# Fitting a nanobody to a sigma factor

How do you grip a surface where oily side chains lie right beside charged ones? Burying hydrocarbon is favorable, but burying a charge without a partner is costly. That is the problem posed by our target, a largely helical stretch of an actinomycete sigma-70 family RNA polymerase sigma factor.

Target: EEGVEYRESLKPLLEELPPREKKILLLRFFGNMTQSQIAQEVGISQMHVSRLLARTLAQLRDKLLVEE

Starting nanobody: QVQLVETGGGLVQAGGSLRLSCAASGNISGFLILGWYRQAPGKQRELVAAILGYRITNYADSVQGRFTISRDNAKNAVYLQMNSLTPEDTAVYFCNAHRLEGPGGEILQEYWGQGTQVTVSS

Every structure and binding effect here is computed, not measured in a laboratory. Numbering runs sequentially along each chain, with no antibody scheme. Each candidate edits the current lead, initially the starting nanobody, and is compared with it.

## p.Ile33Met + p.His98Val + p.Leu100Ala

We begin with one edit in CDR1 and two in CDR3, and computed binding is essentially unchanged. Met33 extends its reach from target Phe29 to Arg28 and Leu57. However, Val98 gives up histidine's hydrogen bond to target Arg28, and Ala100 loses target Leu57 and Ala58. Gains and losses may cancel, and we keep the start.

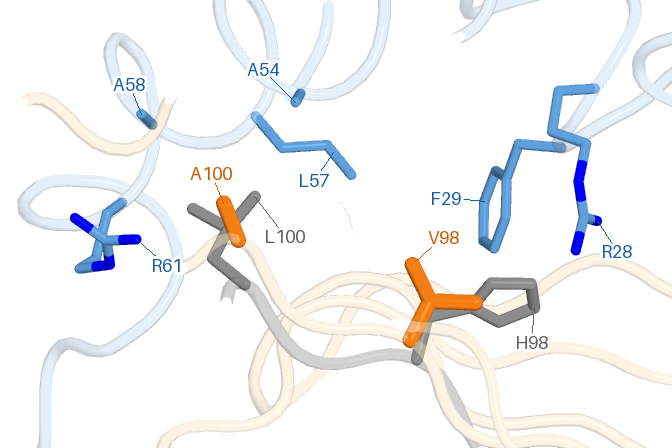
Here p.Leu100Ala + p.His98Val appear near target Arg28, Phe29 and Leu57, with old side chains gray, new ones orange and target residues blue. Only one of the repeated predictions is pictured each time, with dashes for its possible hydrogen bonds; the discussion ignores those that don't recur across predictions.

## p.Asn96Leu

With leucine at this CDR3 position, computed binding goes down. Asparagine has no steady target contact, and leucine only grazes target Arg28. The contacts offer no clear explanation.

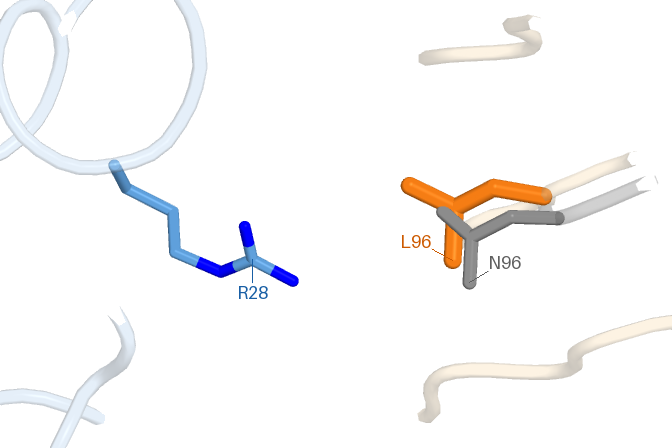
The edit p.Asn96Leu is shown with target Arg28.

## p.Leu32Trp + p.Leu100His

Replacing these CDR1 and CDR3 leucines is inferior by the score, and the complex cannot be placed reliably. In the lead, Leu32 lies against target Leu57, Arg61, Leu64 and Leu65, while Leu100 covers Ala54, Leu57 and Ala58. Tryptophan may be too bulky, or histidine too polar, for this greasy stretch.

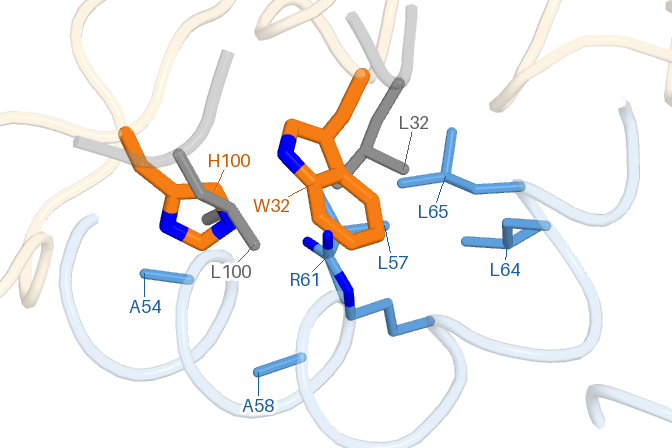
The pair p.Leu32Trp + p.Leu100His is shown with target Ala54, Leu57, Arg61 and Leu64.

## p.Tyr54Asp

Aspartate in this CDR2 position sends computed binding down sharply, leaving no trustworthy pose. The lead's Tyr54 hydrogen-bonds to target Leu64, backbone to backbone, and rests on Leu65, Val66 and Glu67. Aspartate probably covers that surface poorly, and may repel the glutamate.

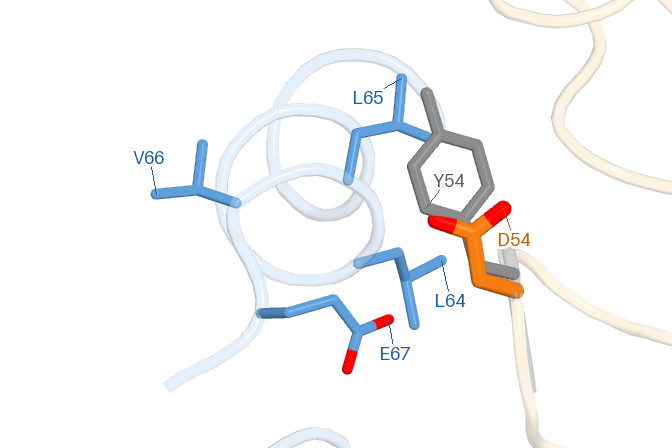
This view shows p.Tyr54Asp with target Leu64 through Glu67.

## p.Ile56Leu + p.Asn96Leu + p.His98Glu

Together, these CDR2 and CDR3 edits are superior by the score, and all are carried forward. Where isoleucine meets only target Leu10, Leu56 also reaches Tyr6, Arg7 and Phe29. Glu98 trades histidine's hydrogen bond for a salt bridge with target Arg28, taking over from binder Glu110, and hydrogen-bonds to target Gln35.

Broader packing and charge pairing are both plausible causes. Leu96, unfavorable alone, still just brushes target Arg28, so being kept does not prove it useful.

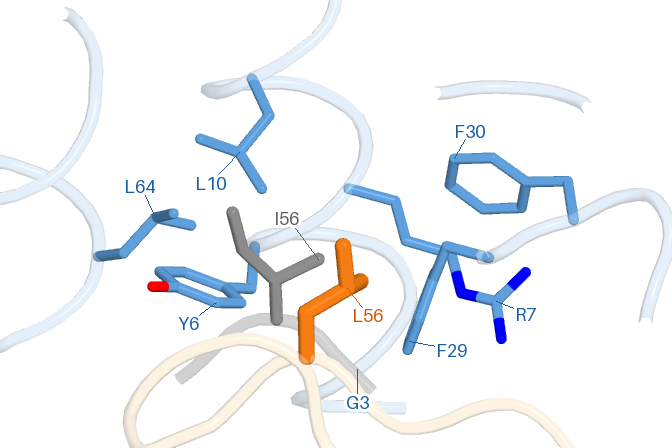
The edit p.Ile56Leu is shown with target Tyr6, Arg7, Leu10 and Phe29.

## p.Arg55Val

With valine here in CDR2, computed binding goes down steeply. Arg55 lies against target Tyr6 and Glu68, whereas Val55 offers just a backbone hydrogen bond to target Arg7. Binder Glu98 also loses its bond to target Gln35. A long, positive side chain may suit the target's acidic tail.

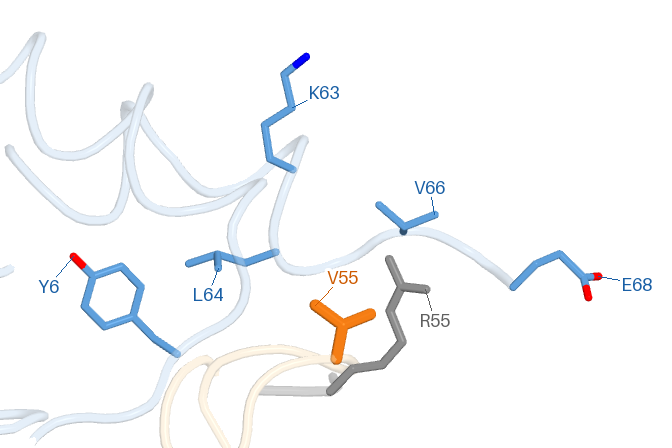
Target Tyr6, Val66 and Glu68 accompany p.Arg55Val.

## p.Tyr54His + p.Glu106Val + p.Leu108Val

This CDR2 and CDR3 combination is far inferior by the score, with no dependable pose. Glu106 hardly meets the target, but Leu108 makes backbone hydrogen bonds to target Gln35 and Ser50 and nestles against Leu53, Ala54 and Leu57. Valine may be too short there, or histidine a poor substitute for Tyr54 along the target's tail.

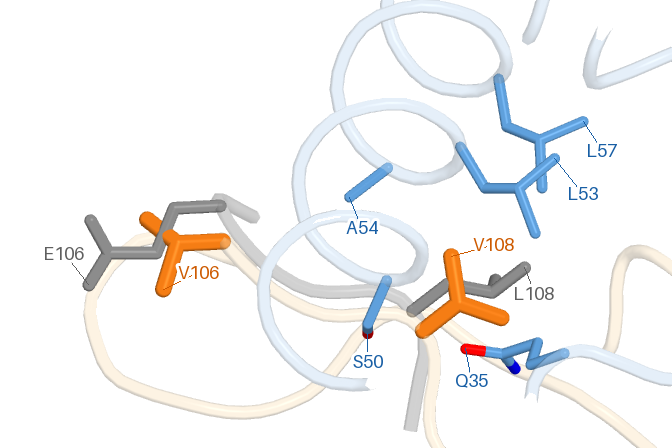
The edits p.Leu108Val + p.Glu106Val are shown with target Gln35, Ser50, Leu53 and Leu57.

## p.Tyr54Leu + p.Leu108Tyr

Swap these CDR2 and CDR3 side chains, and computed binding goes down a long way. Leu54 keeps the backbone bond to target Leu64 but loses Val66. Tyr108 retains leucine's hydrophobic neighbors but forfeits the backbone bonds to target Gln35 and Ser50, perhaps because its ring displaces the loop. Either edit could be responsible.

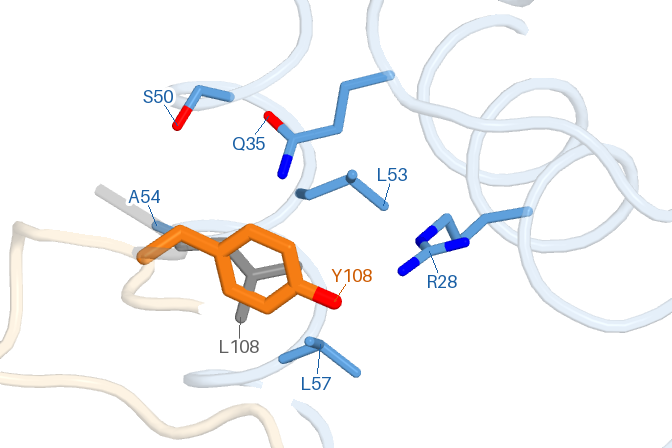
This close-up shows p.Leu108Tyr with target Gln35, Ser50, Leu53 and Leu57.

## p.Leu108Met + p.Gln109Arg

For these CDR3 neighbors, computed binding goes up, and both join the current lead. Met108 preserves leucine's backbone bonds and hydrophobic partners, while binder Glu110 now touches target Gln35. Position 109 has no steady contact before or after. Methionine's flexibility might improve the fit, but we cannot separate the edits.

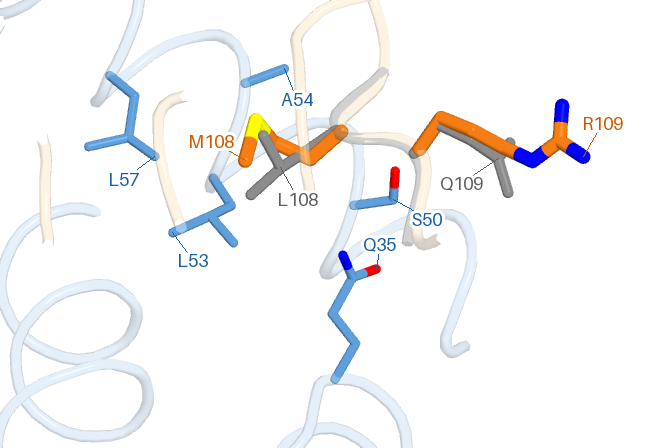
The pair p.Leu108Met + p.Gln109Arg is shown with target Gln35, Ser50, Leu53 and Leu57.

## p.Tyr54Phe + p.Ile107Ala

Trimming these CDR2 and CDR3 residues is greatly inferior by the score. Phe54 keeps all of tyrosine's target partners, and position 107 only skims the target helix around Ser50 and Ala54 either way. Binder Arg55 and Leu56 lose target Tyr6 and Arg7, respectively, but the contacts do not readily explain so large a drop.

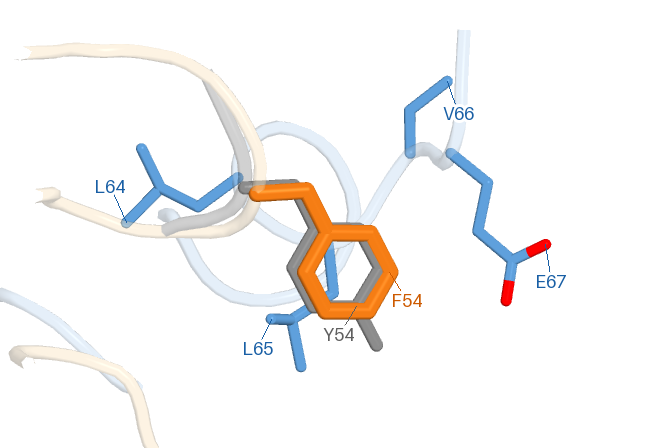
Target Leu64 through Glu67 accompany p.Tyr54Phe.

## p.Glu106Arg

Reversing this CDR3 charge leaves computed binding about level, so the lead stays. Both side chains merely brush target Ser50, Arg51 and Ala54, which suggests that charge matters little at this fringe.

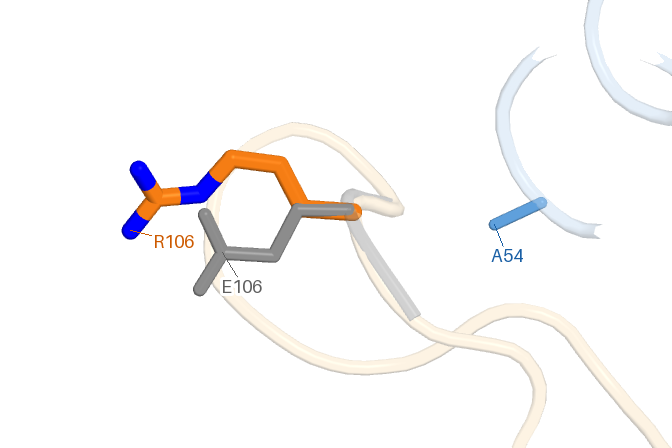
The edit p.Glu106Arg is shown with target Ala54.

## p.Ala50Phe

A ring at this CDR2 position is superior by the score and enters the current lead. Alanine touches only target Phe29, while phenylalanine spans Phe29 and Tyr6, plausibly filling space between the two aromatics. Its surroundings adjust too: framework Tyr37 gains a hydrogen bond to the backbone of target Asn32. Here, a single edit earns the credit.

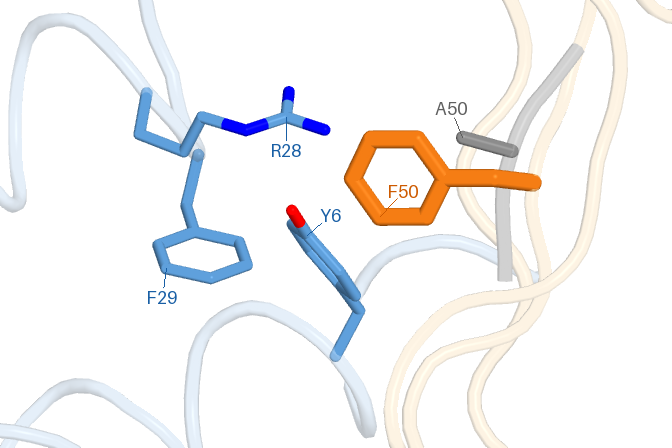
This view shows p.Ala50Phe with target Tyr6, Arg28 and Phe29.

## p.Leu56Pro + p.Tyr59Arg

With this CDR2 pair, computed binding goes down heavily. The lead's Leu56 now sits against target Glu5 and Tyr6, but proline only grazes Glu2 and Gly3. Arg59 loses tyrosine's faint touch on target Glu2, and binder Asn58 loses its hydrogen bond to target Tyr6. Proline may distort the loop, though it is not tested alone.

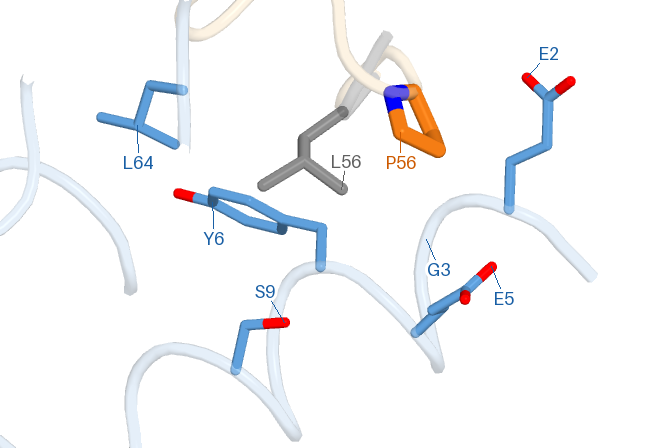
The edit p.Leu56Pro is shown with target Glu2, Gly3, Glu5 and Tyr6.

## p.Leu56Asn

Asparagine at the same CDR2 position is far inferior by the score. It keeps target Tyr6 but lets go of Glu5, and binder Asn58 again loses its bond to that tyrosine. Since asparagine is near leucine in size, hydrophobic character probably matters here.

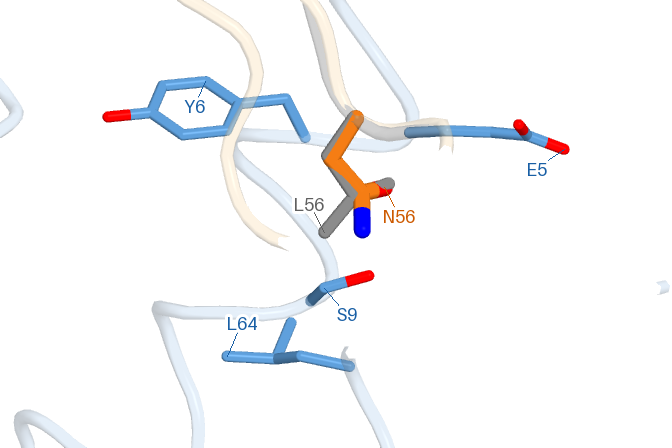
Target Glu5, Tyr6 and Ser9 accompany p.Leu56Asn.

## p.Asn58His

Histidine here in CDR2 makes computed binding go down. Asn58 hydrogen-bonds to target Tyr6 and Asn32. Histidine still touches the tyrosine but bonds only to Asn32, suggesting that the small amide has the better geometry.

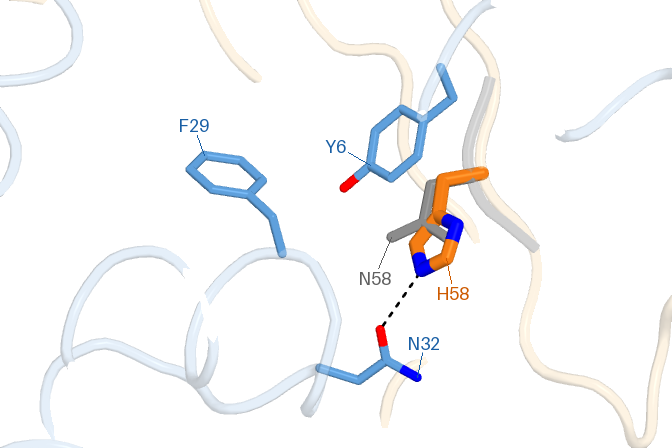
The edit p.Asn58His is shown with target Tyr6, Phe29 and Asn32.

## p.Phe50Trp + p.Arg55Lys

These conservative CDR2 edits are inferior by the score. Trp50 keeps target Tyr6 and Phe29 and adds a hydrogen bond to Asn32, yet binder Leu52 loses contact with target Tyr6, and binder Asn58 loses its bond to it. The larger ring may crowd its neighbors. Lys55, like arginine in this lead, only skims the target's tail, but could share the blame.

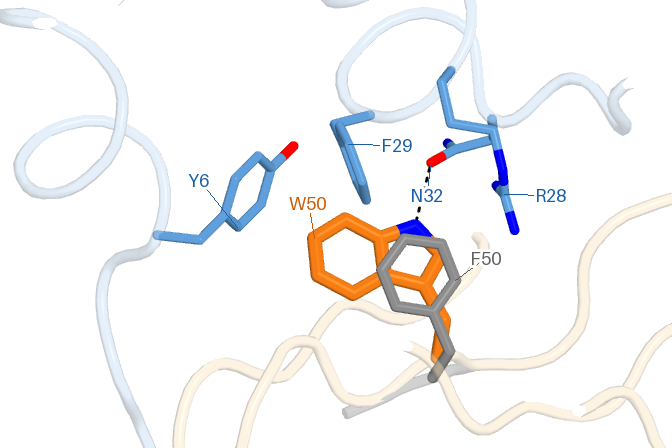
This close-up shows p.Phe50Trp with target Tyr6, Phe29 and Asn32.

## What this target asks of a binder

The best design carries p.Ala50Phe + p.Ile56Leu + p.Asn96Leu + p.His98Glu + p.Leu108Met + p.Gln109Arg. It is far superior to the start by the score, with a confidently modelled interface.

Final nanobody: QVQLVETGGGLVQAGGSLRLSCAASGNISGFLILGWYRQAPGKQRELVAFILGYRLTNYADSVQGRFTISRDNAKNAVYLQMNSLTPEDTAVYFCLAERLEGPGGEIMREYWGQGTQVTVSS

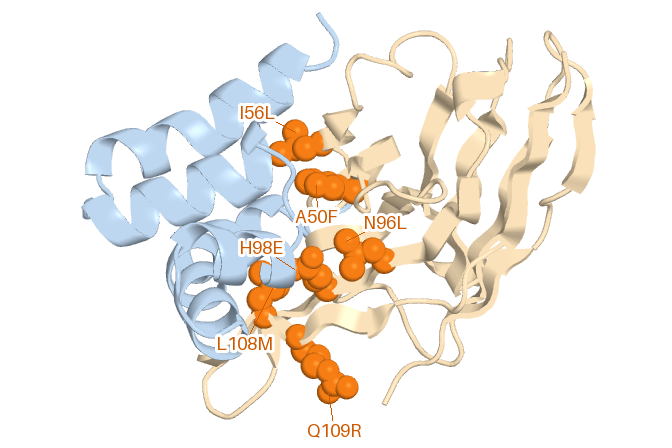
The whole complex shows the target in pale blue and the binder in pale orange, with changed side chains as orange spheres.

Around target Tyr6, the predictions favor a binder with phenylalanine at 50, hydrophobic leucine at 56 and hydrogen-bonding asparagine at 58. Along the target's last helix and tail, they favor keeping binder Leu32, Leu100, Tyr54 and Arg55. Every candidate replacing Tyr54 fares much worse, although only aspartate is tested alone.

In CDR3, they favor glutamate at 98 opposite target Arg28, and methionine at 108 with its backbone bonds to target Gln35 and Ser50 intact, though both arrive with other edits. Charge at binder position 106 seems unimportant.

They argue against aspartate at 54, valine at 55, asparagine at 56 and histidine at 58 and, more tentatively, against proline at 56 or oversized rings at 32, 50 and 108. Overall, the predictions favor covering the target's oily surface while preserving the hydrogen bonds around it.